The starting design is a 73-residue minibinder modelled against the S-adenosylmethionine decarboxylase proenzyme from Herbidospora. Its first strand runs along a strand of the target, with its first helix beside a target helix. All structures and outcomes here come from computation, and none has been measured.

Target sequence: MTVAVGEFAGCHVLAELRGVDAGLLDDLAHLEVALKRALAASGATILEMSSHRFVPQGVTILALLAESHASLHTYPEHAAVFVDVFTCGAADPRTAVDLLTHELQPGQVTVQVIRRGDTPPEASA

Starting binder sequence: DNYVELLNVNIGPDKDGILHVKARVERFRNGRLTGEQPADFEIPLDEDGDGYPWDYREVMAMVYARVNDDDDQ

Predicted starting complex, target first:
Amino acid sequence: MTVAVGEFAGCHVLAELRGVDAGLLDDLAHLEVALKRALAASGATILEMSSHRFVPQGVTILALLAESHASLHTYPEHAAVFVDVFTCGAADPRTAVDLLTHELQPGQVTVQVIRRGDTPPEASA
Amino acid sequence: DNYVELLNVNIGPDKDGILHVKARVERFRNGRLTGEQPADFEIPLDEDGDGYPWDYREVMAMVYARVNDDDDQ
Repeated sequence: MTVAVGEFAGCHVLAELRGVDAGLLDDLAHLEVALKRALAASGATILEMSSHRFVPQGVTILALLAESHASLHTYPEHAAVFVDVFTCGAADPRTAVDLLTHELQPGQVTVQVIRRGDTPPEASA
Repeated sequence: DNYVELLNVNIGPDKDGILHVKARVERFRNGRLTGEQPADFEIPLDEDGDGYPWDYREVMAMVYARVNDDDDQ
């Protein structure tokens, strides 16, 4: 039986983006496309996506990945969004968050990267 | 191989309106963490830019360039 690299290991990227255009943060269709593209570029495999449009504004998007999950929670009234991407295996959640951050053009960015589980050293060794 | 990872990145205008970049840099050699240091620098925004938007890709490229220069010298 072969054990996959990074069996109980993952990388969790949490972002707070501020100063984002409020109209963009309420644009569910655009945000779904942006998230899907970012996740694909990260090497993640999207299994399902769910979303909810809030009244009077704001969107939540959840993506179920083969490698774990990703989410957006927007607050147009604060020009802000929480981004959460956690992946195991070969996918790179930093790539997803970097692309989303570029797409959203924030005025202020805070990103935290958390390695979880038995994260191995770089496999190139 | 040798590479860097950026952790706890914060980019935004400081109290004087100057774009400030802070990060924790981890350096890897042969897949092993060998060093950790802060990155802490400022990028002046153009005075003509009223709320001048900065470009995330350009700033991150500057961050990587700065941290890689420090690694060689």

Binder N8 and V9 form backbone hydrogen bonds with target V111, and binder I11 does so with target V109. Along the same strand, binder E5 makes salt bridges to target R94 and R115, L7 rests on target V113, and N10 hydrogen-bonds to target T110. Binder W54, Y56 and R57 cover a neighbouring patch formed by target D98, T101, H102, G107 and V109. Each candidate carries substitutions in the binder and is compared with the working design, the best so far.

The first candidate is N8H/I11M/N30F. N8 and I11 pair with the target strand, while N30 has no lasting contact. It is predicted to bind worse. M11 keeps its backbone bond and adds side-chain contact with target V109, and H8 lies against target Q112. However, the binder shifts, losing the E5 salt bridge to target R94 and the hold of W54 on target G107, which may outweigh the gains.

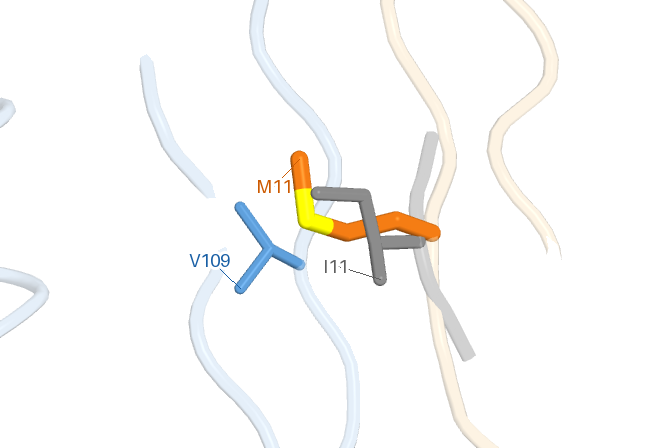
I11M beside target V109, with the old side chain gray, the new one orange and the target blue. Throughout, dashed lines are the polar contacts of just the one model drawn; the text goes by what most predictions agree on, which may be fewer bonds.

D1E/I11H changes D1, which only grazes target S124, and I11, which pairs with target V109. This candidate comes out far behind in the prediction, with no reliable placement on the target. A polar ring may suit the site beside the valine poorly.

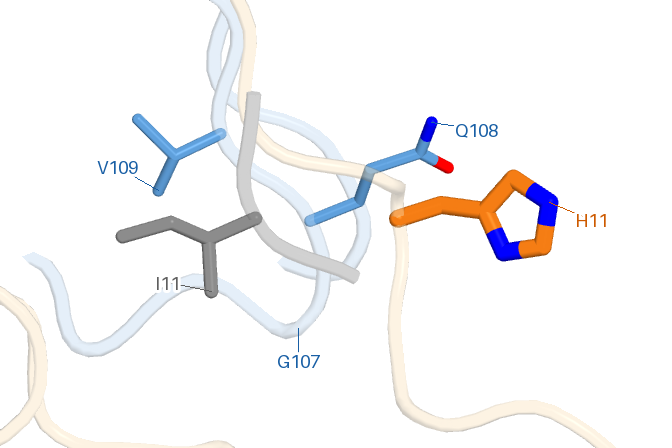
I11H laid onto the working design's pose, with target G107, Q108 and V109.

In V9Q/R57N, the replaced valine is backbone-bonded to target V111 and the arginine leans on target H102. Predicted binding is much worse, and no dependable complex emerges. Valine favors strand geometry, so its loss could weaken the pairing, though either substitution may be responsible.

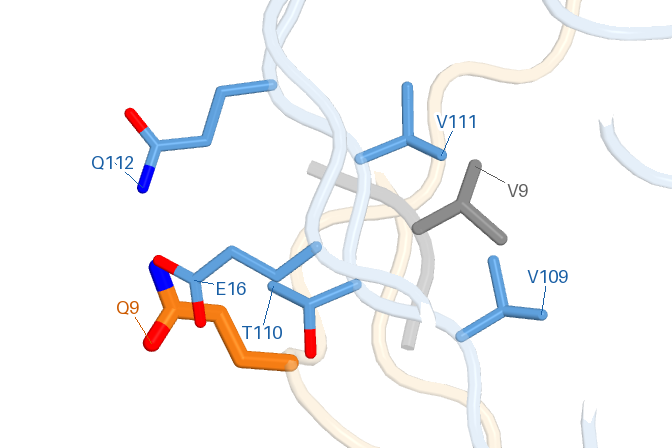
V9Q laid onto the working design's pose, with target E16 and V109 to Q112.

I11H/P13N alters the partner of target V109 along with P13, which brushes target G107. It falls far behind in the prediction, and its position is uncertain. I11H is common to this candidate and D1E/I11H, adding to the suspicion that histidine fits badly here.

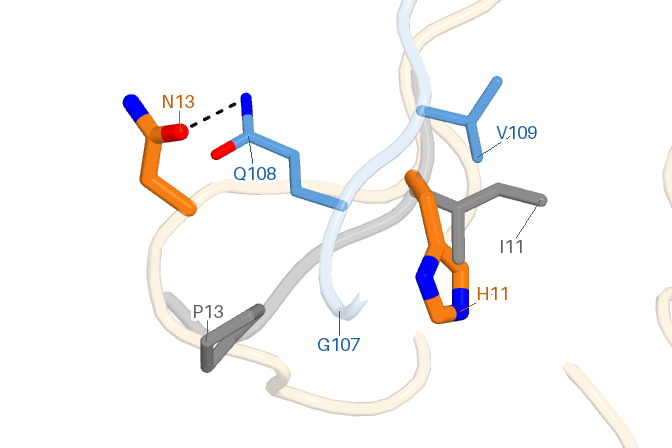
I11H/P13N near target G107, Q108 and V109.

V9E/N30R replaces the valine opposite target V111 and the non-contacting N30. The candidate is predicted to bind far worse and cannot be placed with confidence. Both polar replacements of V9 now accompany large losses, suggesting a need for a nonpolar side chain.

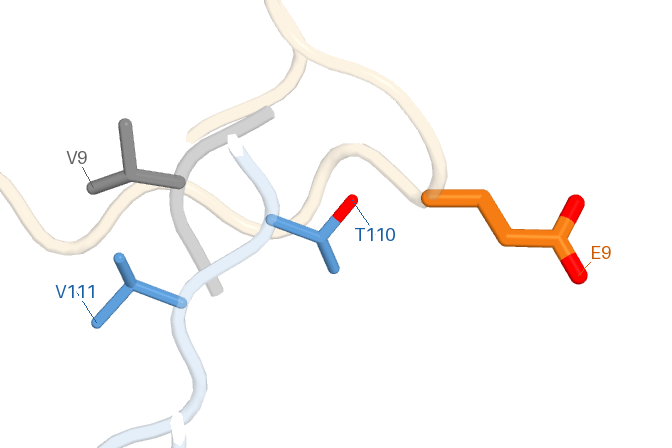
V9E laid onto the working design's pose, with target T110 and V111.

L7D/Y56M removes the leucine on target V113 and a tyrosine that hydrogen-bonds to target D98 while also touching T101, H102 and V109. The result is predicted to bind worse. In a shifted pose, D7 hydrogen-bonds to target Q112, and M56 meets target V97, D98 and V111, bonding to D98 through its backbone. Binder D55 approaches the like-charged target D98, and the links to target R94 and G107 are lost. Charge repulsion and the loss of two well-seated side chains probably contribute.

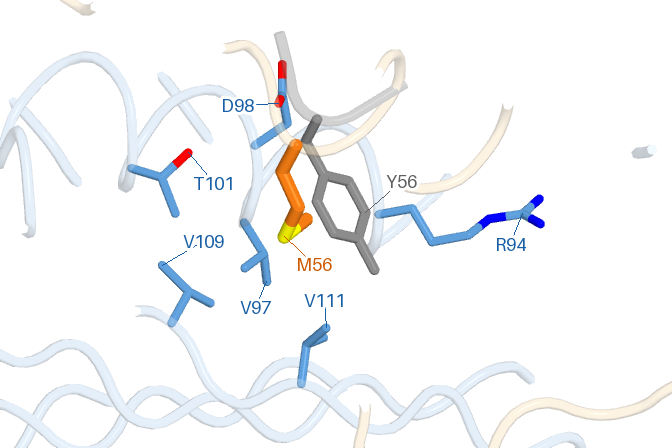
Y56M with the old binder laid onto the new pose, among target R94, V97, D98, T101, V109 and V111.

F28L/N30Y involves F28, at the fringe of target R115, and N30, which has no stable partner. It comes out about level in the prediction and is not kept. Neither new residue holds a contact, which likely explains the indifference.

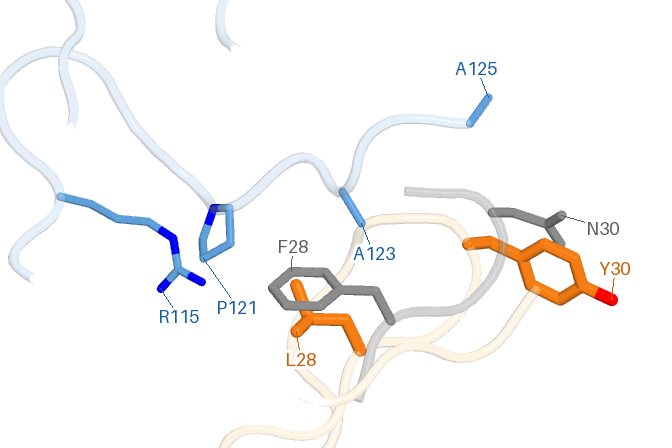
F28L/N30Y with target R115, P121, A123 and A125.

P13W/G31V changes residues that only skim target G107 and E122, respectively. It is predicted to bind much worse, with no trustworthy pose. Such marginal contacts do not explain the loss; proline and glycine may instead be shaping the binder's backbone.

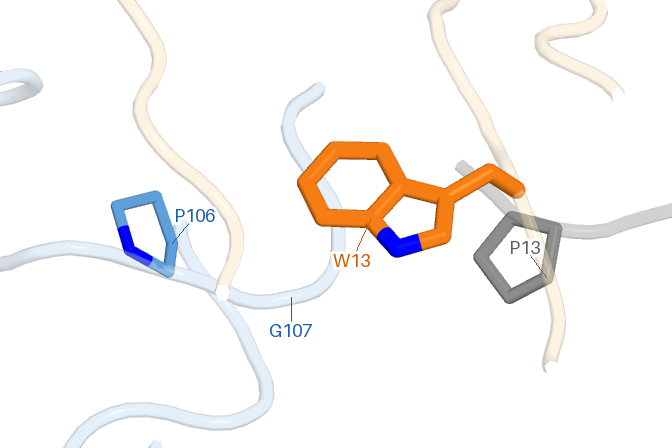
P13W laid onto the working design's pose, with target P106 and G107.

I11M/G12M changes the residue paired with target V109 and the adjacent glycine, which hardly reaches target G107 and Q108. This candidate comes out ahead in the prediction and becomes the working design. M11 keeps the backbone bond and rests against target V109, while M12 and P13 lie against target Q108. Binder R32 and L33 gain hydrogen bonds to the backbone of target E122 and P121, although W54 loses its bond to target G107. The flexible, nonpolar methionines plausibly add packing to the strand pairing. I11M also appeared in a losing candidate, so its separate value is unknown.

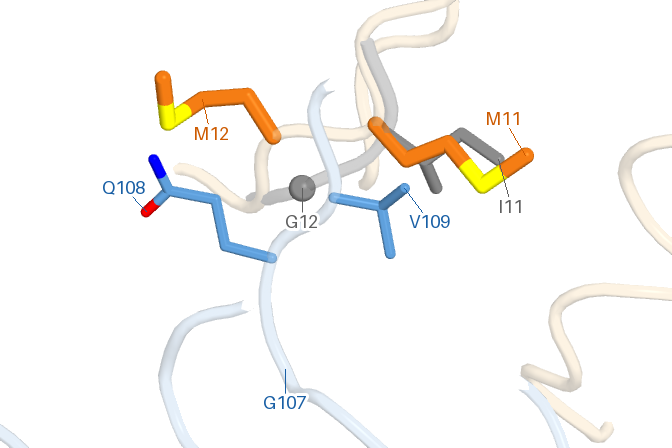
I11M/G12M beside target G107, Q108 and V109.

P13T/W54Q replaces P13, now against target G107 and Q108, and W54, against target P106 and G107. Predicted binding is far worse, and the binder finds no convincing position. Two rings give way to polar side chains, which may cover this target segment less well.

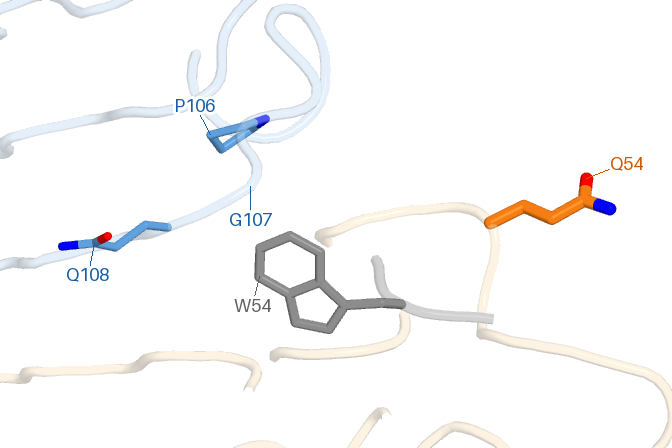
W54Q laid onto the working design's pose, with target P106, G107 and Q108.

N8T/W54F/R57N changes N8, now against target Q112, the tryptophan over target P106 and G107, and R57, which touches and hydrogen-bonds to target H102. It is predicted to bind better, and all three substitutions are carried forward. T8 stays on target Q112, F54 covers target G107 and V109, and N57 touches target H102 without the hydrogen bond. Threonine suits a strand, and the smaller aromatic ring may fit more closely, but no single substitution can be credited. That R57N is tolerated here points toward V9Q as the earlier problem in V9Q/R57N.

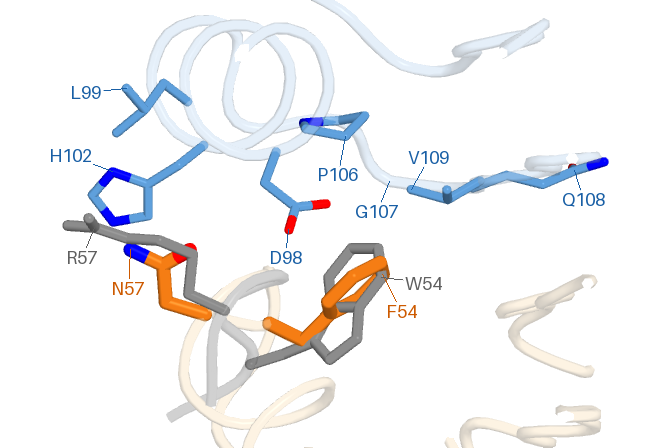
W54F/R57N with target D98, L99, H102 and P106 to V109.

L6G/D69F changes L6, whose backbone hydrogen-bonds to target R94, and D69, which has no persistent contact. It comes out behind in the prediction. F69 reaches target V113 and R115, but G6 only brushes target V113 and I114. As the binder moves, E5 trades its salt bridge to target R94 for a backbone bond to target R115, and P13 leaves target Q108. Glycine may loosen the strand.

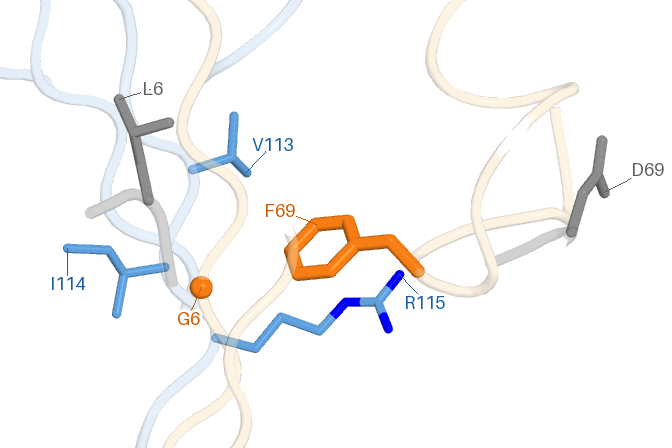
L6G/D69F with the old binder laid onto the new pose, beside target V113, I114 and R115.

V4T/L6G/G35V combines the same change at the partner of target R94 with changes at two non-contacting positions. This one is predicted to bind far worse. T4 and G6 make only glancing contact, and V35 has no steady partner. The pose shifts, breaking the salt bridges from E5 to target R94 and from E26 to target R115. The E5 bridge disappears in both L6G candidates, suggesting that leucine helps position this end of the strand.

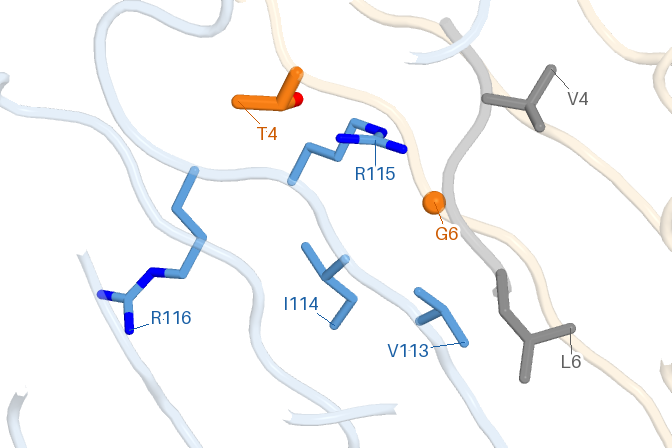
V4T/L6G with the old binder laid onto the new pose, beside target V113 to R116.

F54V/Y56R/N57Q changes F54 on target G107 and V109, Y56 on target D98, T101 and V109, and N57 on target H102. The prediction puts it far behind. V54 loses steady contact, and Q57 merely grazes target L99. R56 touches target T101 and bonds to the backbone of P106, rather than pairing with the acidic D98. The binder shifts, and L7 loses its backbone bond to target V113. Removing both aromatic rings probably deprives the strand of support.

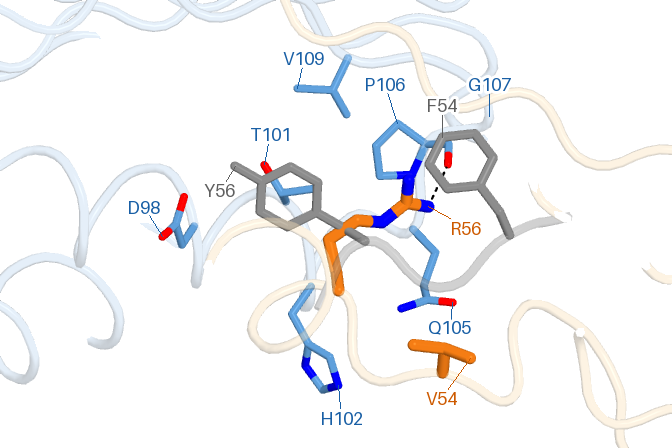
F54V/Y56R with target D98, T101, H102, Q105, P106, G107 and V109.

L6A/T8A/D55S shortens L6, backbone-bonded to target R94, T8, against target Q112, and D55, hydrogen-bonded to target H102. It is predicted to bind much worse, and its placement is unreliable. Alanine favors strands less than the residues it replaces, and serine may not reach the histidine.

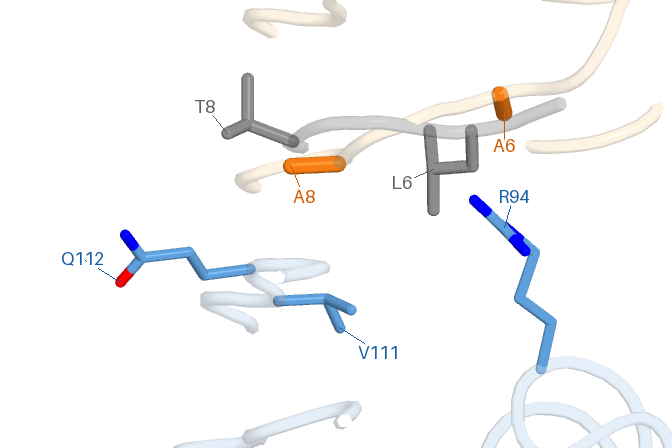
L6A/T8A laid onto the working design's pose, with target R94, V111 and Q112.

P13L/F28V/L33G changes P13 on target Q108, F28 on target P120, and L33, which touches target E122 and pairs with the backbone of target P121 and A123. It comes out far behind in the prediction, without a credible pose. Glycine could weaken the pairing with the target's tail, and every candidate lacking P13 has fared badly, though always with other changes present.

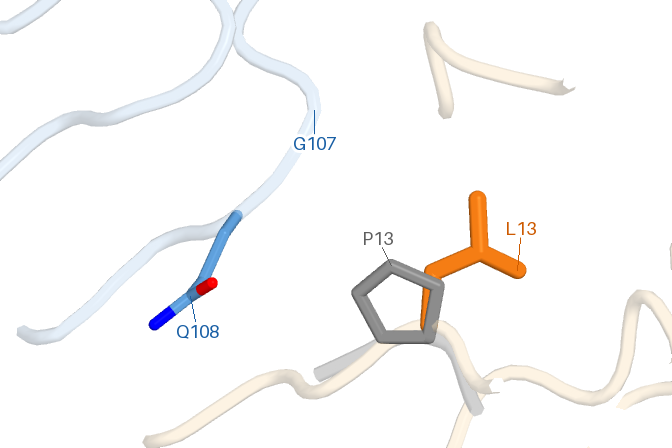
P13L laid onto the working design's pose, with target G107 and Q108.

V4T/E5K changes the non-contacting V4 and the glutamate salt-bridged to target R94. The candidate is predicted to bind worse. T4 still has no stable partner, and K5 only skims target R115. The hydrogen bonds from L6 to target R94 and from D55 to target H102 also disappear. Placing a positive charge near two arginines is the likely cause.

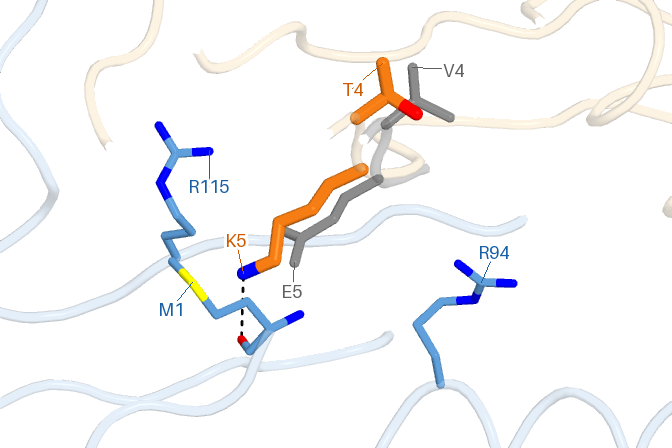
V4T/E5K with target M1, R94 and R115.

The best design overall carries N8T/I11M/G12M/W54F/R57N. It is predicted to bind far better than the starting design, and its interface is modelled with confidence.

Final binder sequence: DNYVELLTVNMMPDKDGILHVKARVERFRNGRLTGEQPADFEIPLDEDGDGYPFDYNEVMAMVYARVNDDDDQ

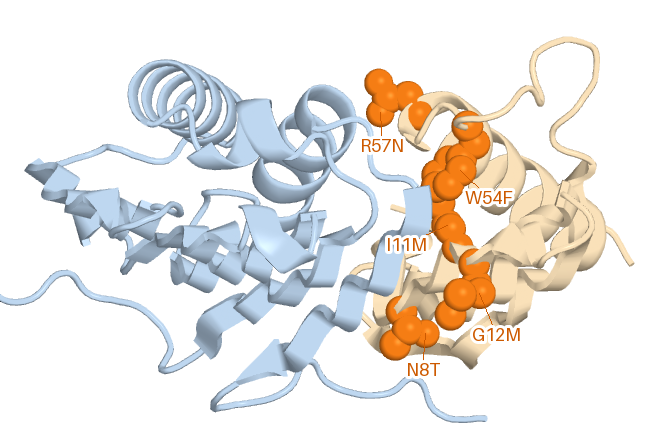
The final complex, with the target pale blue, the binder pale orange and the side chains that differ from the start as orange spheres.

For this target, the predictions favor a binder strand paired through L7, V9 and M11 with target V113, V111 and V109, with nonpolar side chains at those positions and leucine at binder position 6. Binder T8 and N10 supply small polar partners for target Q112 and T110, while M12 and P13 cover target Q108. Acidic residues at binder positions 5 and 26 complement target R94 and R115.

Beside the strand, the predictions favor aromatic rings at binder positions 54 and 56, covering target G107, V109 and T101, with Y56 hydrogen-bonded to target D98 and binder D55 and N57 meeting target H102. Binder F28, R32 and L33 engage the target's tail from P120 to A123. The predictions disfavor polar replacements at binder positions 7, 9 and 11, glycine or alanine at 6, a positive charge at 5, and the loss of P13 or either aromatic ring. Because the substitutions were all made in combination, these preferences remain inferences.